Exposed strand edges pose a double chemical problem: their backbone groups need hydrogen-bond partners, while the greasy and charged side chains around them need compatible neighbours. The site on this DUF4433 domain-containing protein from Pseudomonadota set that problem for a 64-residue minibinder.

Target sequence: GRGVQQRSNDEIVILVSSLYRVEQLGLPFVFTNAHAYPDWTDYYSDLASLHQIDWAILQRRDFKRDPDDPRKMERYQAEALIHGYLLITGLLGIMCYTDTTKERIEQDIAARGLALPVHARPRWYFQ

Starting binder: MEFIRARFLPDKPGYFELKLRKKALRENIENQEKQPITEEAVKNSELSDEQKRKLEKAFEKVLQ

Folding the sequences together gives this model.
Amino acid sequence: GRGVQQRSNDEIVILVSSLYRVEQLGLPFVFTNAHAYPDWTDYYSDLASLHQIDWAILQRRDFKRDPDDPRKMERYQAEALIHGYLLITGLLGIMCYTDTTKERIEQDIAARGLALPVHARPRWYFQ
Amino acid sequence: MEFIRARFLPDKPGYFELKLRKKALRENIENQEKQPITEEAVKNSELSDEQKRKLEKAFEKVLQ
């Protein structure tokens, strides 16, 4: 039910960063124009190539398979692939479900001398 | 080879998200220099051997 979903959502945080930050940190990366699994997927390492991703399909959340476009769903699953590990200092922000969780994370962050934005964004979660 | 697999945010090209349990985040905050962020999502790489070789080759060009 709804109450179980709300408790479940509050156990998960959404960590945000960018390939611009990853590049700044000197971490190698690639990204793809579709799910990495198909043989036809292209791999890029130049951020100027981000236009190769079908942002329109990502924004519309269009899950309907189209017989005239058999690769549509794979394009929806374009992804970033970052070599190695990302530490918390590589993040640009944290999203969480409730204001209570936001305040707790902010306290933990401040206690460690970190400066990282935290936002409660329930609309980023399943309803 | 170890890598993070991340989903792009639809409205901000080049930005991505990772999901993590709140409990794990606290550990990352406490151990910031020693605790890599480990994605617990089902999106960990399960590529075929052929796709792993293609990924490794793509990274070799970047790692040179």

All complex structures were predicted, and effects on binding were computed from their interfaces rather than measured. Each design made substitutions in the best binder so far, called the baseline, and was compared with it.

## Design 1: Glu2 and Arg5

Glu2→Asp with Arg5→Ala left predicted affinity about the same. Position 2 kept its backbone hydrogen bond to target Gly84. Alanine gave up arginine's salt bridge to target Glu79 and hydrogen bond to His35, suggesting that neither was essential. The baseline stayed.

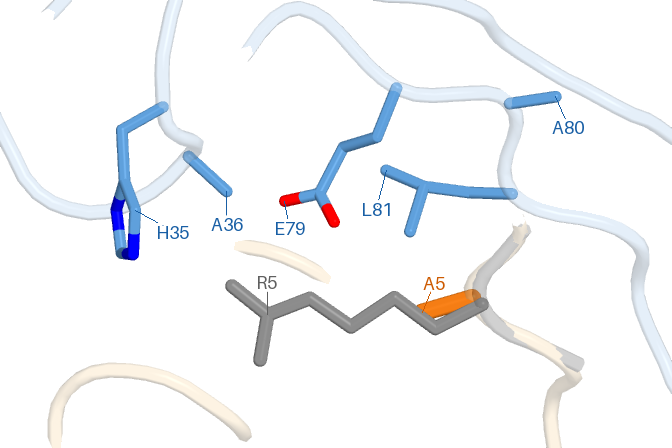
Arg5→Ala, with the old side chain gray, the new one orange and target residues, including His35 and Glu79, blue. Each close-up shows one of several predicted models, with close polar atoms joined by dashes; the text follows the consensus of the predictions, so the two can differ.

## Design 2: Glu46

Glu46→Val made no appreciable difference to predicted affinity and was not kept. Neither side chain at this loop position steadily touched the target.

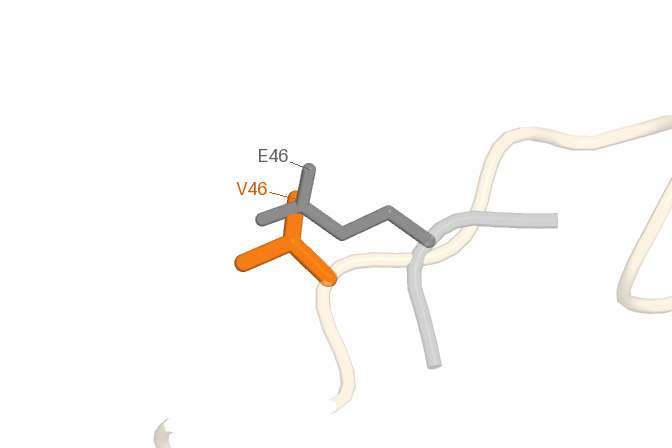
Glu46→Val, with no target residue close enough to draw.

## Design 3: Phe3 and Gln35

With Phe3→Met and Gln35→His, predicted affinity held steady. Both residues at strand position 3 only grazed the target around Ile82 and Gly84, and histidine lost glutamine's marginal contact with target Leu87. There was apparently little to lose, and neither substitution was retained.

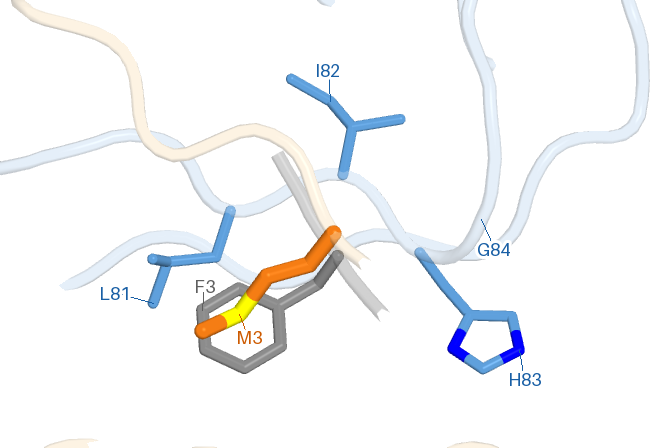
Phe3→Met beside target Leu81, Ile82, His83 and Gly84.

## Design 4: Leu20

Leu20→Ile left predicted affinity level, so leucine stayed. Isoleucine preserved the strand's backbone hydrogen bond to target Val13 and its contact with Leu15, while also nestling against Val13. Either branched hydrocarbon seemed to suit this nonpolar spot.

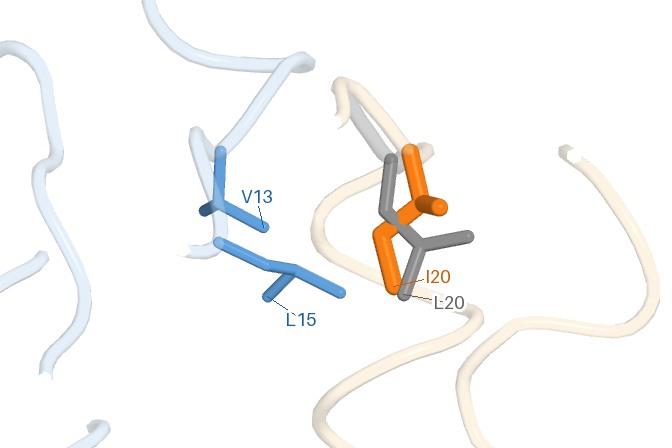
Leu20→Ile beside target Val13 and Leu15.

## Design 5: Glu2 and Leu55

Glu2→Lys and Leu55→Ile together raised predicted affinity, and both entered the baseline. Lysine kept the backbone bond to target Gly84. In the binder's second helix, isoleucine stayed against target Leu81 but exchanged Tyr43 for Ala36. Branching nearer the backbone may have fitted better, though neither substitution was tested alone.

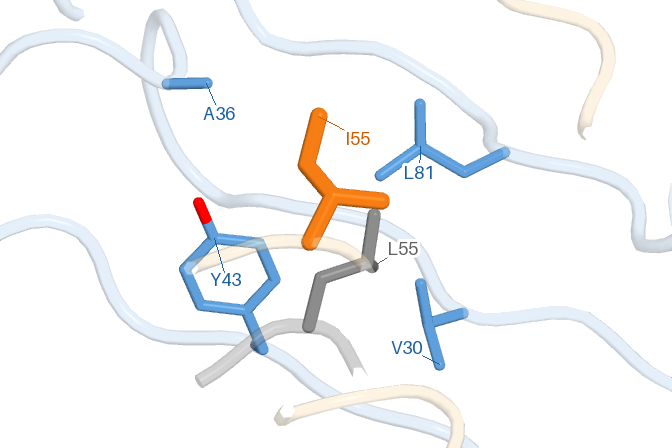
Leu55→Ile among target Val30, Ala36, Tyr43 and Leu81.

## Design 6: Lys54 and Val62

After Lys54→Ser and Val62→Lys, both in the second helix, predicted affinity fell. The short serine lost a salt bridge to target Asp39 and a hydrogen bond to the Tyr37 backbone. Position 62 left target Pro28 for Phe29 and Ser45. Either change could have been responsible, and both were dropped.

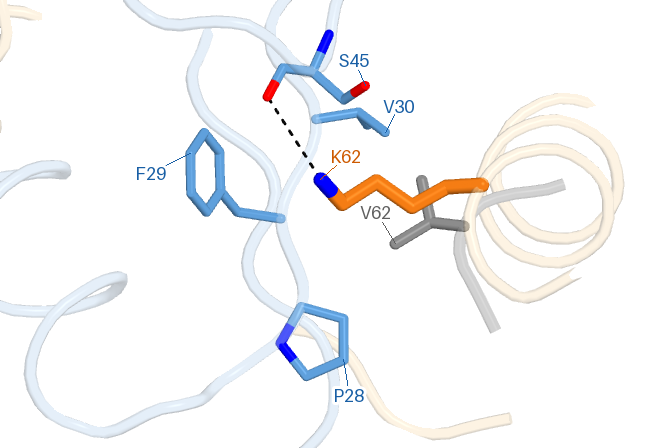
Val62→Lys near target Pro28, Phe29 and Ser45.

## Design 7: Leu25

Leu25→His lowered predicted affinity. From the first helix, leucine had reached a hydrophobic patch formed by target Val13, Leu15, Ile94 and Ile105. Histidine held only Val13 and Ile94, and its polar ring was probably a poor match for such surroundings.

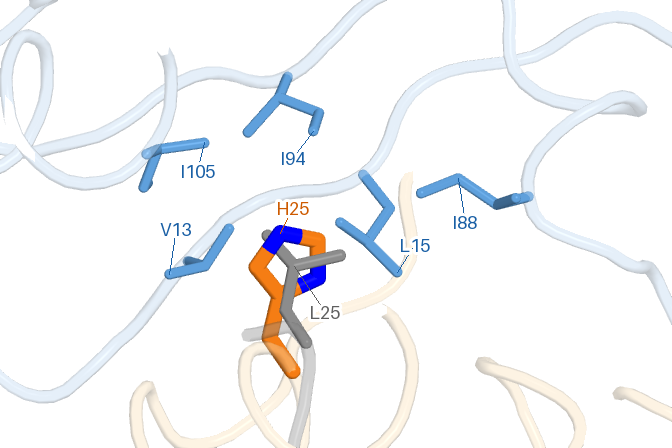
Leu25→His facing target Val13, Leu15, Ile94 and Ile105.

## Design 8: Ile37

With Ile37→Tyr, predicted affinity dropped. This loop isoleucine had rested against target Leu86 and Leu91 and formed a backbone hydrogen bond with Leu86. Tyrosine lost all of that and merely brushed target Tyr85, which binder Pro36 also released. The ring may have been too bulky to let the loop settle.

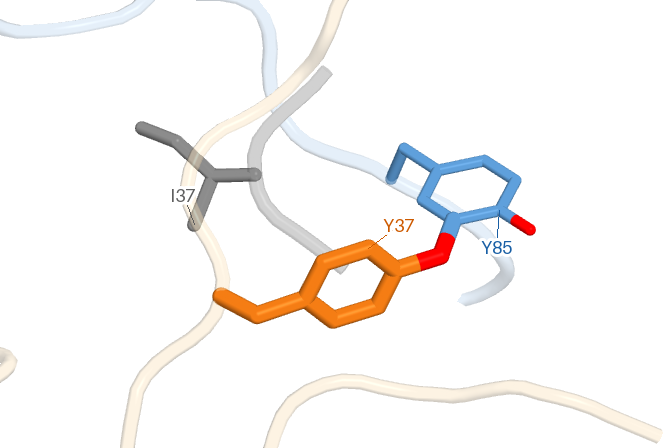
Ile37→Tyr near target Tyr85, with the old binder laid onto the new pose.

## Design 9: Phe16

Phe16→Tyr brought a fall in predicted affinity. The strand residue kept its backbone bond to target Ser17 and most neighbours, including Leu19, Val22 and Ile82, but both it and binder Ile37 lost their packing against target Leu86. The added hydroxyl was plausibly hard to accommodate in this largely nonpolar pocket.

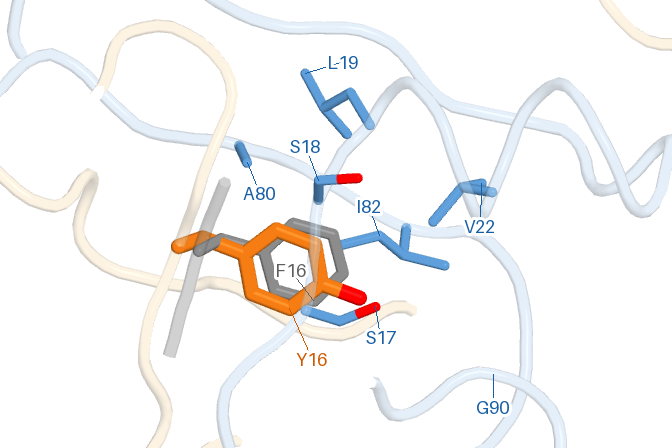
Phe16→Tyr among target Ser17, Leu19, Val22, Ala80 and Ile82.

## Design 10: Phe59

Phe59→Leu reduced predicted affinity. In the second helix, leucine still met target Phe29, Val30 and His83, but no longer reached Leu81 or Ile82. Hydrophobicity alone seemed insufficient without the span of the aromatic ring.

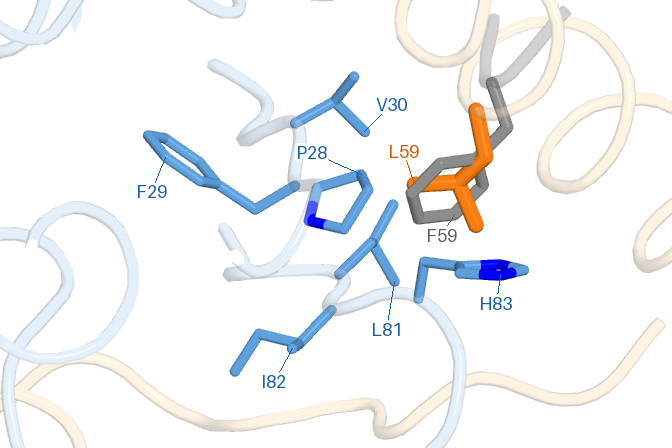
Phe59→Leu beside target Phe29, Val30, Leu81, Ile82 and His83.

## Design 11: Phe3 and Glu17

When Phe3→Ala was paired with Glu17→Tyr, predicted affinity fell. Alanine lost the contact that Phe3 made with target Leu81 in this baseline, while tyrosine, like glutamate, lay against target Ile14. Binder Phe16 and Ile37 also lost packing with target Leu86. The cost could not be assigned to either strand substitution alone.

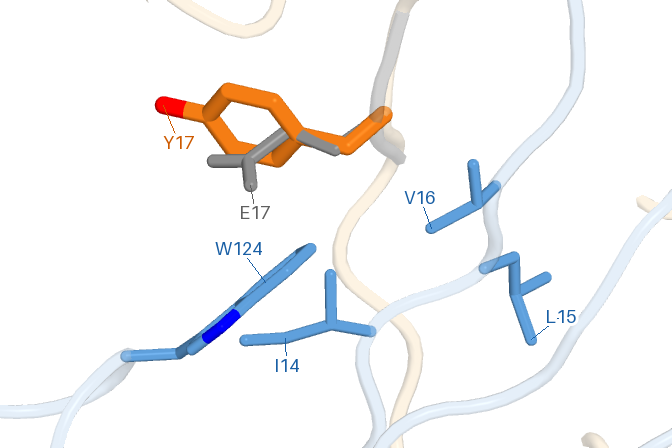
Glu17→Tyr near target Ile14, Val16 and Trp124.

## Design 12: Arg26

Arg26→Trp left predicted affinity essentially unchanged. In the first helix, arginine had formed a salt bridge with target Asp108 but sat near the like-charged Arg104. Tryptophan instead leaned on target Arg104 and Ile105. New packing and less repulsion may have offset the lost attraction, and arginine stayed.

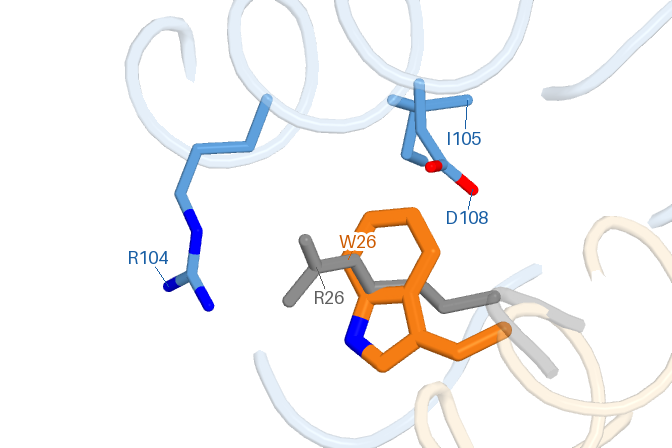
Arg26→Trp beside target Arg104, Ile105 and Asp108.

## Design 13: Ile37

Ile37→Gln sent predicted affinity down. Glutamine made no lasting target contact, losing the backbone bond to target Leu86 and the packing with Leu86 and Leu91. Since both a flexible amide and a large ring had fared worse, a compact hydrophobic residue appeared to hold this loop in place.

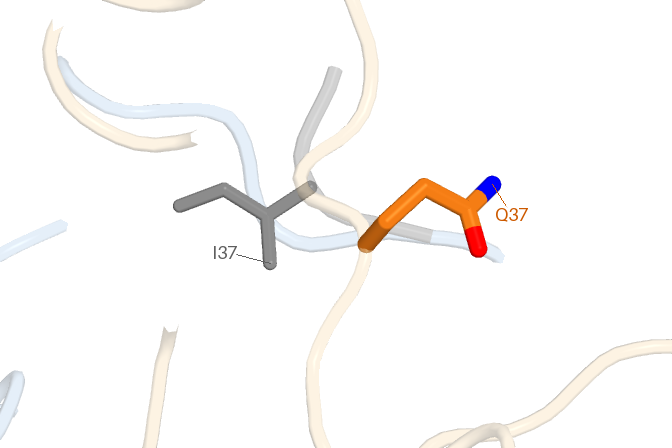
Ile37→Gln, with the old binder laid onto the new pose and no target residue close enough to draw.

## Design 14: Leu20 and Leu25

Combining Leu20→Asp with Leu25→Tyr lowered predicted affinity. Aspartate kept the backbone bond to target Val13 but lost contact with Leu15. Tyrosine also left target Leu15, gaining Ile88, and binder Ile37 lost its backbone bond to target Leu86. A charge beside nonpolar surface, crowding by the ring, or both could explain the fall.

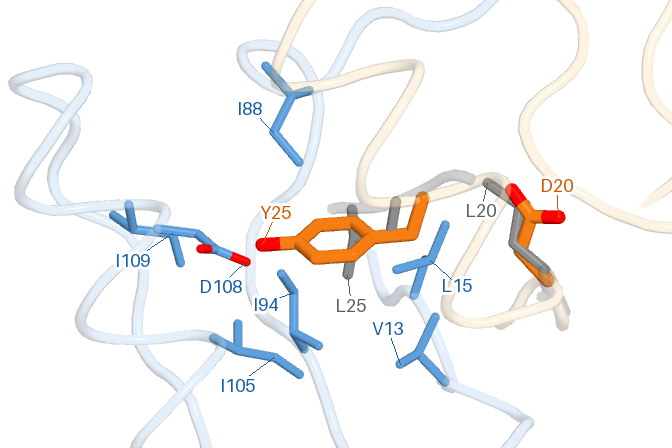
Leu20→Asp and Leu25→Tyr near target Val13, Leu15, Ile88, Ile94 and Ile105.

## Design 15: Asn28

With Asn28→Ile, predicted affinity rose, giving a new baseline. Asparagine had made no stable target contact from the first helix, whereas isoleucine reached target Ile88. It probably extended the hydrophobic face formed by binder Leu25 and Ile29, the latter of which also regained contact with target Arg112.

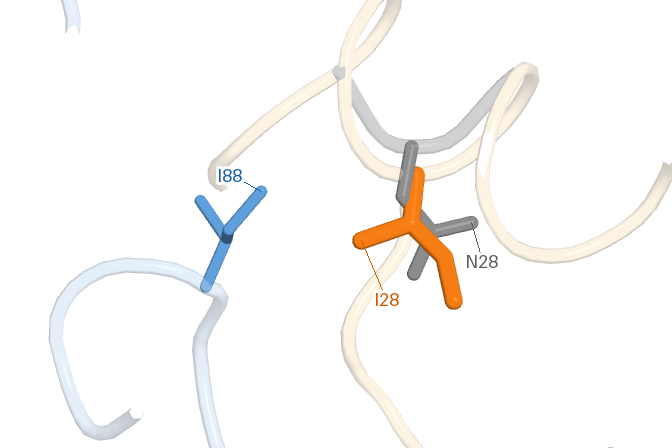
Asn28→Ile beside target Ile88.

## Design 16: Arg26

Arg26→Gln scarcely moved predicted affinity and was not adopted. Glutamine only skimmed target Arg104 and Asp108, removing the salt bridge and the like-charge encounter together. As with tryptophan, the result suggested that arginine's charge brought little net benefit.

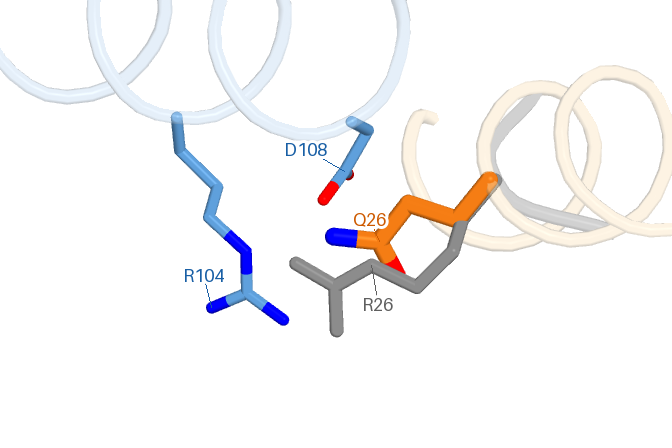
Arg26→Gln near target Arg104 and Asp108.

## What the target wants

Design 15 was the best overall, carrying Glu2→Lys, Asn28→Ile and Leu55→Ile, with predicted affinity far above that of the start.

Final binder: MKFIRARFLPDKPGYFELKLRKKALREIIENQEKQPITEEAVKNSELSDEQKRKIEKAFEKVLQ

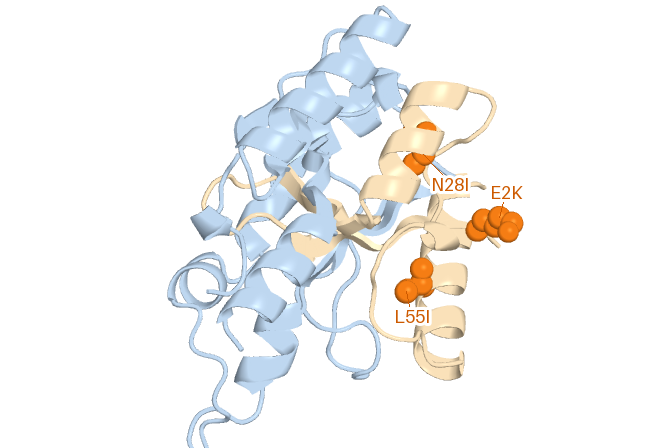
The final complex, with the target pale blue, the binder pale orange and side chains that differ from the start as orange spheres.

The predictions favored a binder whose strands made backbone hydrogen bonds to target Ala80 and Ile82 on one edge and Val13, Leu15 and Ser17 on the other, supported by well-fitted hydrophobic side chains. On the binder, that meant phenylalanine at 16 and 59, leucine or isoleucine at 20, leucine at 25, and isoleucine at 28 and 37. Lys2 and Ile55 were favored as a pair. Binder Phe8 and Lys22 made extensive modelled contacts but were never varied, and the Lys54 salt bridge may have helped, though it was not tested alone.

Binder positions 26 and 46 tolerated the changes tried. What the predictions argued against was bringing polar groups into the hydrophobic contacts at 16, 25 and 37, even a single hydroxyl at 16, or replacing the ring at 59 with the smaller leucine.